# Mutating a minibinder against a HIT family protein

The target was a HIT (histidine triad) family protein from Flavobacteriales, or possibly one domain of it.

Target sequence: MTSIFSKIVKNELNCFKIHEDKNHLAFLDIRPNTKGHTLCIPKKENDYIFDLSEKEFLDLMKFARIVAVGLKKVIDCSRIAISVVGLEINHTHIHLIPINSMDDLNFNYNVSFSEEEMKNIAEKIKDSISY

Starting binder, 89 residues: SEEEEEEEEEEERIRKIIREYREEFYEMMREFRKSPGKLGKDERKEQKRAIKRYFREQIRMLRQYLDAQGFDGPLYGEAEDFLREIDRN

The site lay near the target's N-terminus, where Met1, Ile4 and Leu13, together with Ile30 and Ile89, offered nonpolar surface among polar side chains and exposed backbone. The binder met it with two helices, the first contributing Ile17, Tyr21 and Met28, and the second a stretch from Tyr54 to Ala68.

Every gain, loss and neutral effect described here, like every structure, was estimated by computation rather than measured. Each variant was built on and compared with the incumbent, the best design up to that point.

## 1. I14V

I14V was predicted to be tolerated, and the starting design remained the incumbent. Binder Ile14, in the first helix, only grazed target Leu13, as did valine, so the deleted methyl group probably contributed little.

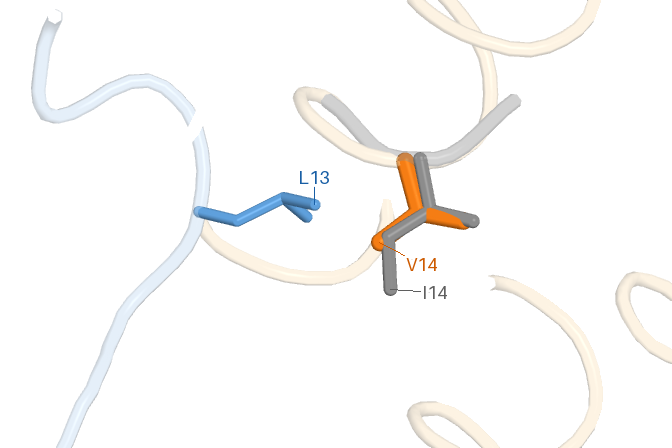
I14V beside target Leu13, with the old side chain gray, the new one orange and target residues blue. Each close-up shows one of several predicted models, with close polar atoms joined by dashes; only those that persist from model to model count as bonds in the text.

## 2. Q64Y

The predicted effect of Q64Y was neutral, so it was not kept. In the second helix, glutamine and tyrosine both rested against target Arg31. An aromatic ring can stack on arginine, but here it found no additional partner.

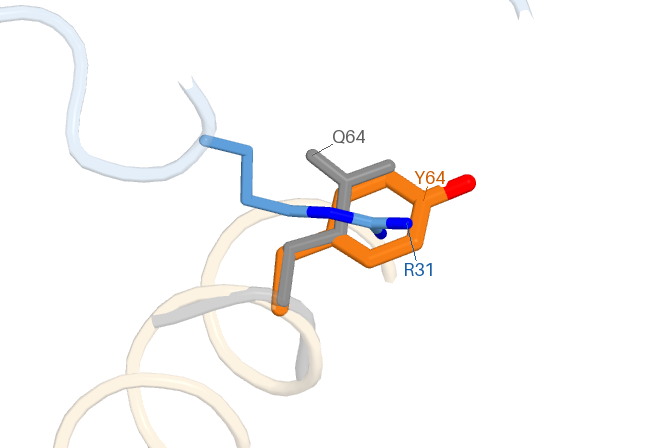
Q64Y next to target Arg31.

## 3. Y65D

Y65D was computed to make little difference and was set aside. Binder Tyr65 had touched target Leu13 and Ile30 and hydrogen-bonded to the backbone of Asn14. Aspartate lost these interactions and sat near the like-charged target Glu115. Those contacts did not explain the neutral result, and because the binder adopted a different pose, this was not a clean test of the side chain.

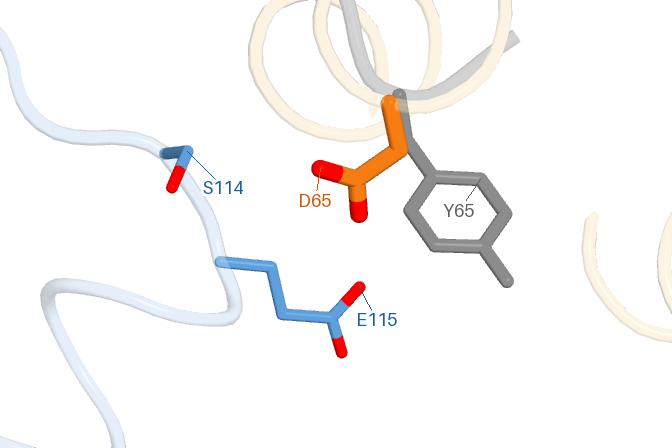
Y65D with target Ser114 and Glu115, the old binder superimposed on the new pose.

## 4. I17V

I17V was predicted to be tolerated but did not displace the incumbent. The smaller valine preserved the first helix's contacts with target Lys7 and Leu13. Elsewhere, binder Gln69 came against target Phe16, without evident benefit.

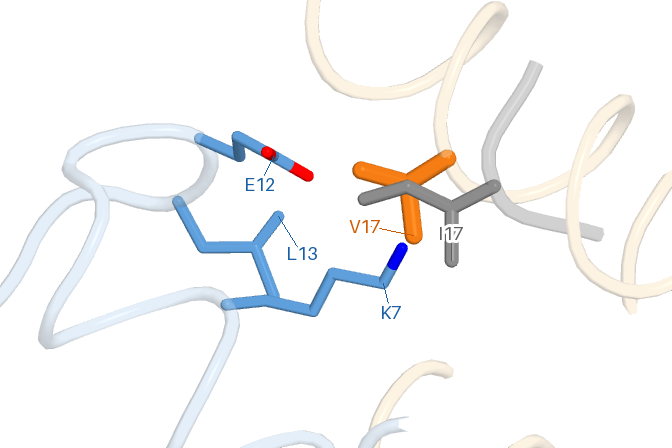
I17V among target Lys7, Glu12 and Leu13.

## 5. Y65M

Y65M was predicted to destabilize the complex and was discarded. Methionine kept the contacts with target Leu13 and Ile30 and added Ile8, but gave up the hydrogen bond to the Asn14 backbone. That loss may have mattered in this pose, although the aspartate variant had lacked the same bond without penalty in another.

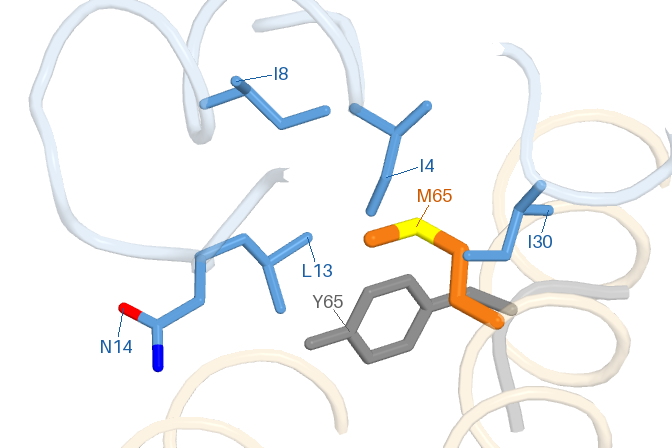
Y65M with target Ile4, Ile8, Leu13, Asn14 and Ile30.

## 6. F55Y

F55Y had no appreciable predicted effect, leaving the incumbent in place. Either ring, on the second helix, lay against target Met1. The added hydroxyl made no hydrogen bond to the target, and binder Met28 lost its own contact with Met1.

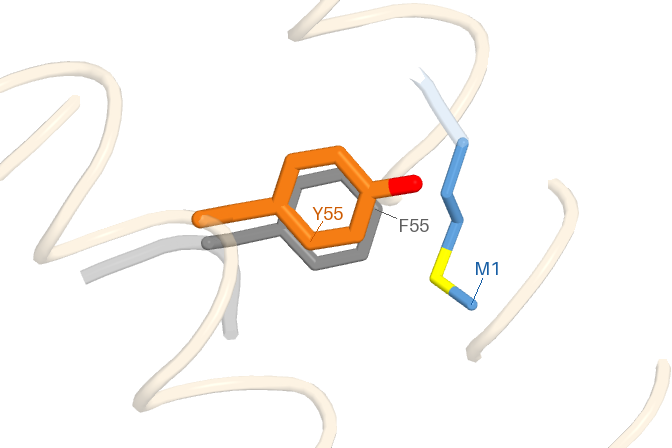
F55Y beside target Met1.

## 7. Q64L

Q64L was computed to be neutral and was not adopted. Leucine leaned on target Arg31 just as glutamine had, suggesting that this contact did not depend on a polar side chain.

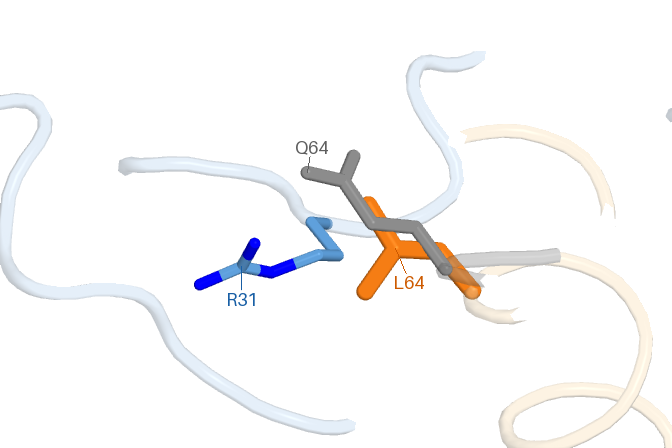
Q64L next to target Arg31.

## 8. I17Q

I17Q was predicted to be tolerated, and the incumbent stayed. Unlike isoleucine, which touched target Lys7 and Leu13, the polar glutamine made no persistent contact. The pose also changed, so the result said little about whether the original arrangement needed a nonpolar residue here.

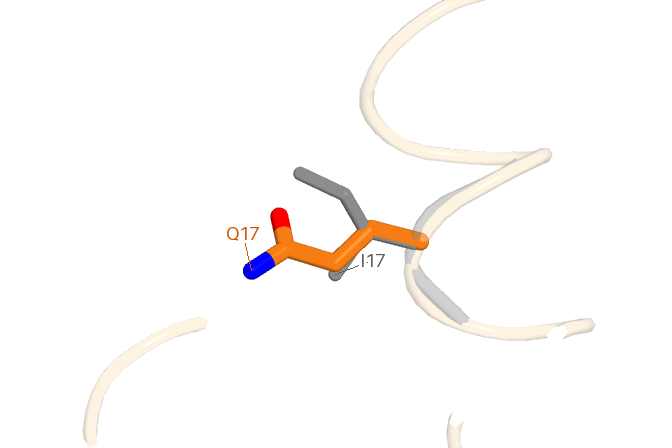
I17Q, with the old binder superimposed on the new pose and no target residue near enough to draw.

## 9. Q58W

Q58W was predicted to be severely damaging and was rejected. Binder Gln58, in the second helix, had lain against target Ser3 and hydrogen-bonded to the backbone of Ile4. With tryptophan, the complex could not be modelled reliably. Plausibly, the bulky indole could neither fit so close to the target's main chain nor replace the amide's bond.

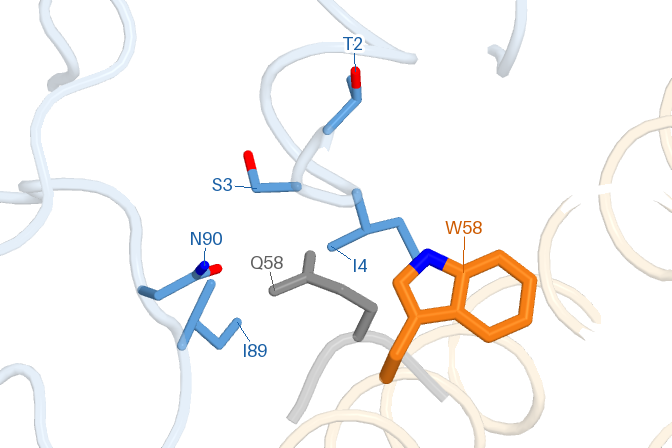
Q58W with target Thr2, Ser3, Ile4, Ile89 and Asn90.

## 10. L62F

The predicted effect of L62F was negative, and it too was dropped. Binder Leu62 had nestled against target Ile4 and Leu13, whereas the phenylalanine variant yielded no trustworthy binding geometry. Since both side chains are hydrophobic, the likelier problem was the ring's size or shape.

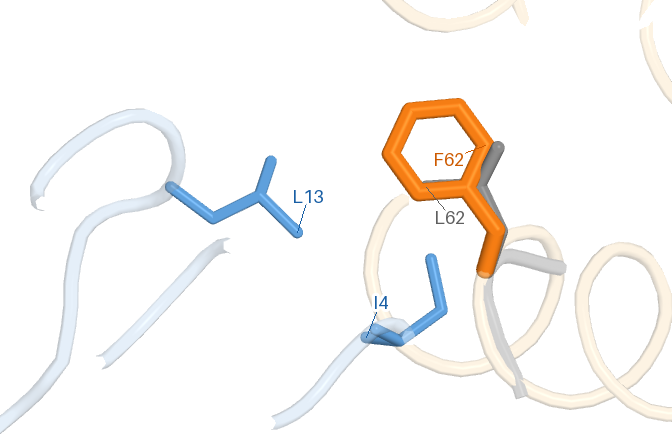
L62F beside target Ile4 and Leu13.

## 11. A68Y

A68Y was predicted to stabilize the complex and became the incumbent. Alanine, late in the second helix, had reached only target Ile30. Tyrosine retained that contact, extended to Phe16 and hydrogen-bonded to the backbone of Phe113. It apparently filled unused space, with a ring suited to nonpolar neighbors and a hydroxyl suited to exposed main chain. Binder Glu57 also gained contact with target Glu88, though this had occurred in the unhelpful I14V and Y65M variants too.

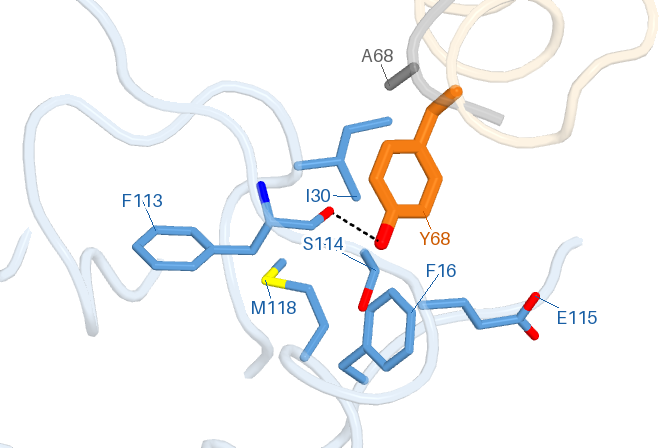
A68Y with target Phe16, Ile30, Phe113, Ser114, Glu115 and Met118.

## 12. Q64V

On the A68Y background, the predicted effect of Q64V was neutral, and glutamine was retained. Valine touched target Ile30 as well as Arg31, showing that an extra contact need not improve a design.

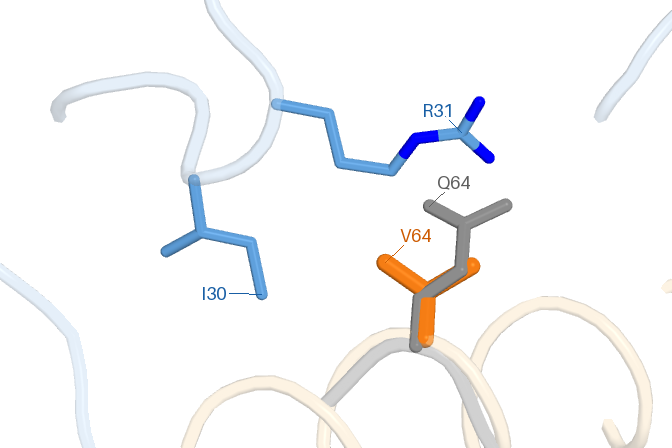
Q64V beside target Ile30 and Arg31.

## 13. M61Y

M61Y was computed to be favorable and joined A68Y in the incumbent. In the middle of the second helix, methionine had contacted target Ile4, Phe5 and Ile89. Tyrosine kept Ile4 and Phe5 and exchanged Ile89 for Ile8, Leu13 and Ile30. Broader coverage of this hydrophobic patch probably outweighed losses elsewhere, including the hydrogen bond from binder Arg13 to the target's Glu12 backbone.

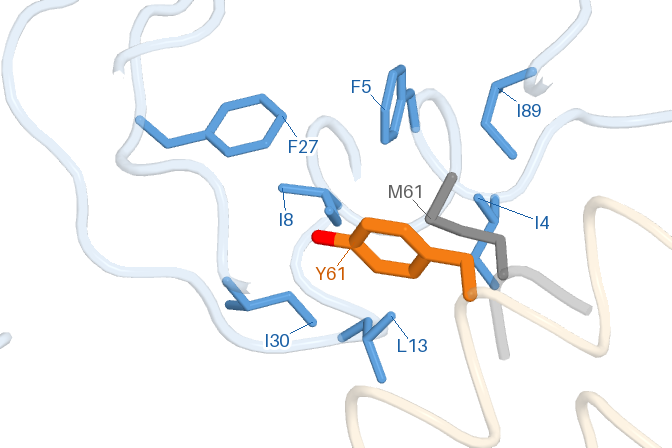
M61Y among target Ile4, Phe5, Ile8, Leu13, Phe27, Ile30 and Ile89.

## 14. Y61V

Y61V was computed to be unfavorable, so tyrosine stayed. Valine reached only target Ile4 and Ile89, losing Phe5, Ile8, Leu13 and Ile30. Binder Leu62 and Tyr65 picked up contacts with target Ile4 and Ile30, respectively, but evidently did not compensate. Alongside the methionine result, this suggested that the patch rewarded size and reach as well as hydrophobicity.

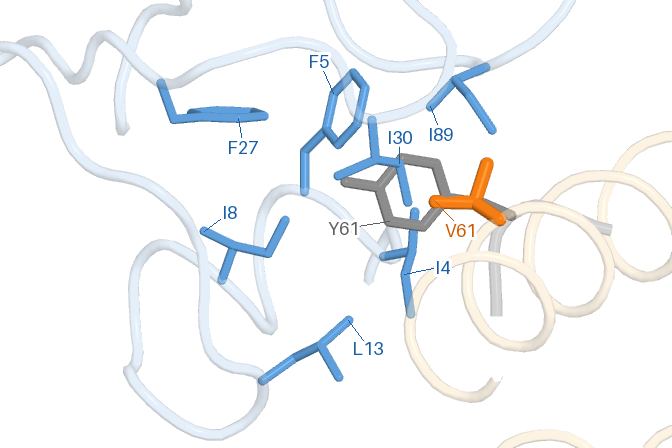
Y61V among target Ile4, Phe5, Ile8, Leu13, Phe27, Ile30 and Ile89.

## 15. Q69F

Q69F was predicted to be advantageous and was carried forward. Binder Gln69 had only brushed target Phe16 and Glu115, while phenylalanine settled against both, probably because its ring better matched Phe16 and the aliphatic part of the glutamate. Other changes may have contributed: binder Arg13 recovered its backbone hydrogen bond, and binder Glu20 no longer sat near the like-charged target Glu12. Binder Tyr61 traded target Leu13 for Ile89.

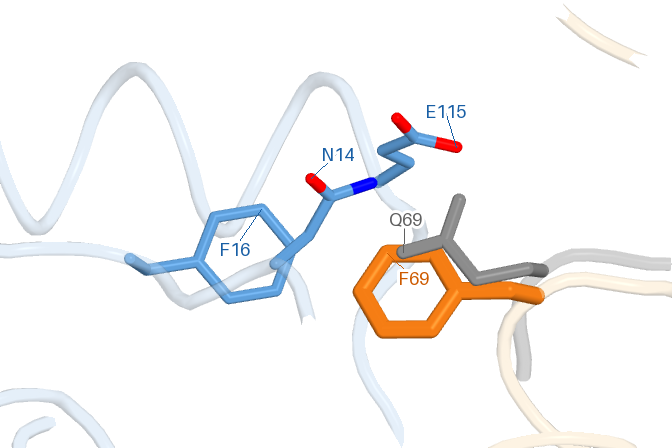
Q69F with target Asn14, Phe16 and Glu115.

## 16. E57N

The predicted effect of E57N was positive, making this variant the incumbent. On the second helix, glutamate had lain against target Glu88 and hydrogen-bonded to the backbone of Asn90. Asparagine stayed against Glu88 and bonded to the Leu87 backbone and to Asn90, while binder Gln58 also gained a bond to Asn90. A neutral amide, able both to donate and to accept hydrogen bonds, likely suited this acidic loop better than a carboxylate.

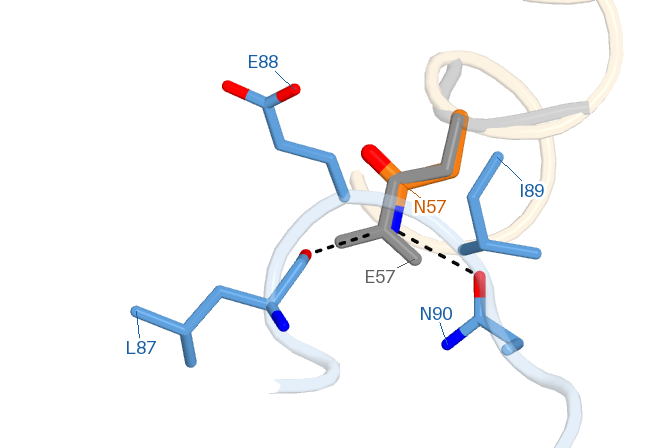
E57N beside target Leu87, Glu88, Ile89 and Asn90.

## 17. F32Y

F32Y was computed to be neutral and was not retained. Neither ring at this first-helix position made lasting contact with the target, and a new contact between binder Ile17 and target Glu12 brought no evident gain.

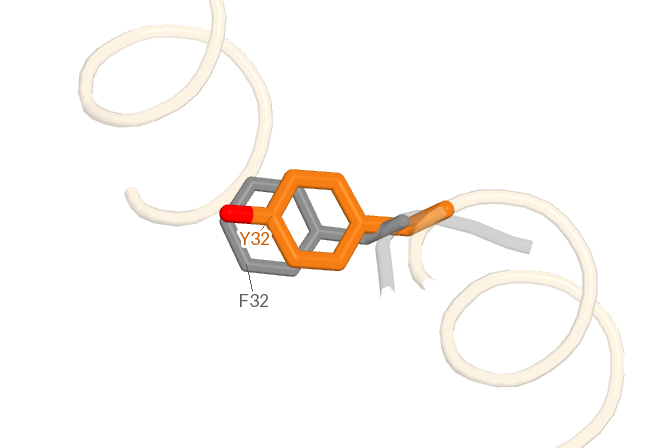
F32Y, with no target residue near enough to draw.

## The resulting design

The best design combined E57N + M61Y + A68Y + Q69F. It was predicted to be far more favorable than the starting binder, and its interface was modelled with confidence.

Final sequence: SEEEEEEEEEEERIRKIIREYREEFYEMMREFRKSPGKLGKDERKEQKRAIKRYFRNQIRYLRQYLDYFGFDGPLYGEAEDFLREIDRN

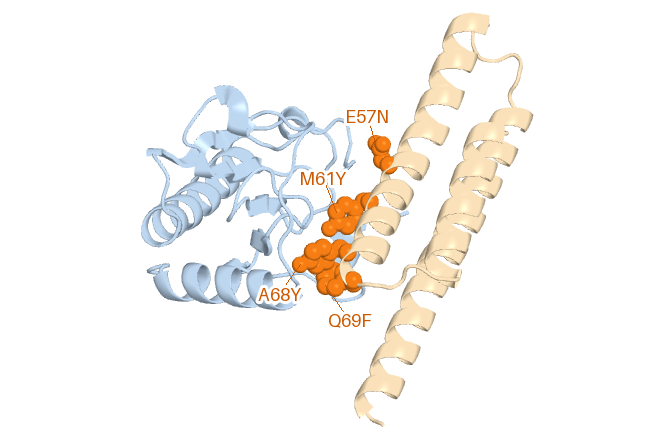
The final complex, with the target pale blue, the binder pale orange and side chains that differ from the start shown as orange spheres.

## What the predictions favored

The predictions favored aromatic side chains where the binder's second helix had nonpolar surface left to cover. Tyr61 spanned target Ile4, Phe5, Ile8, Ile30 and Ile89. Tyr68 and Phe69 both met target Phe16, with Tyr68 also bonding to the backbone from Phe113 to Glu115. Beside the target loop from Leu87 to Asn90, they favored neutral hydrogen bonding through binder Asn57 and Gln58.

They also supported keeping binder Leu62 against target Ile4 and Leu13 and, less conclusively, Tyr65 at the target's Asn14 backbone. Binder Tyr21 and Tyr54 bonded to the target's N-terminal backbone but were never varied. Binder positions 14, 17, 32, 55 and 64 accepted the mutations tried without gain, though glutamine at 17 altered the pose.

The choices to avoid were tryptophan at 58, phenylalanine at 62, a side chain as small as valine at 61, methionine at 65 and a negative charge at 57. Added bulk was predicted to help where it reached uncovered target surface, and to hurt at positions that already seemed closely fitted.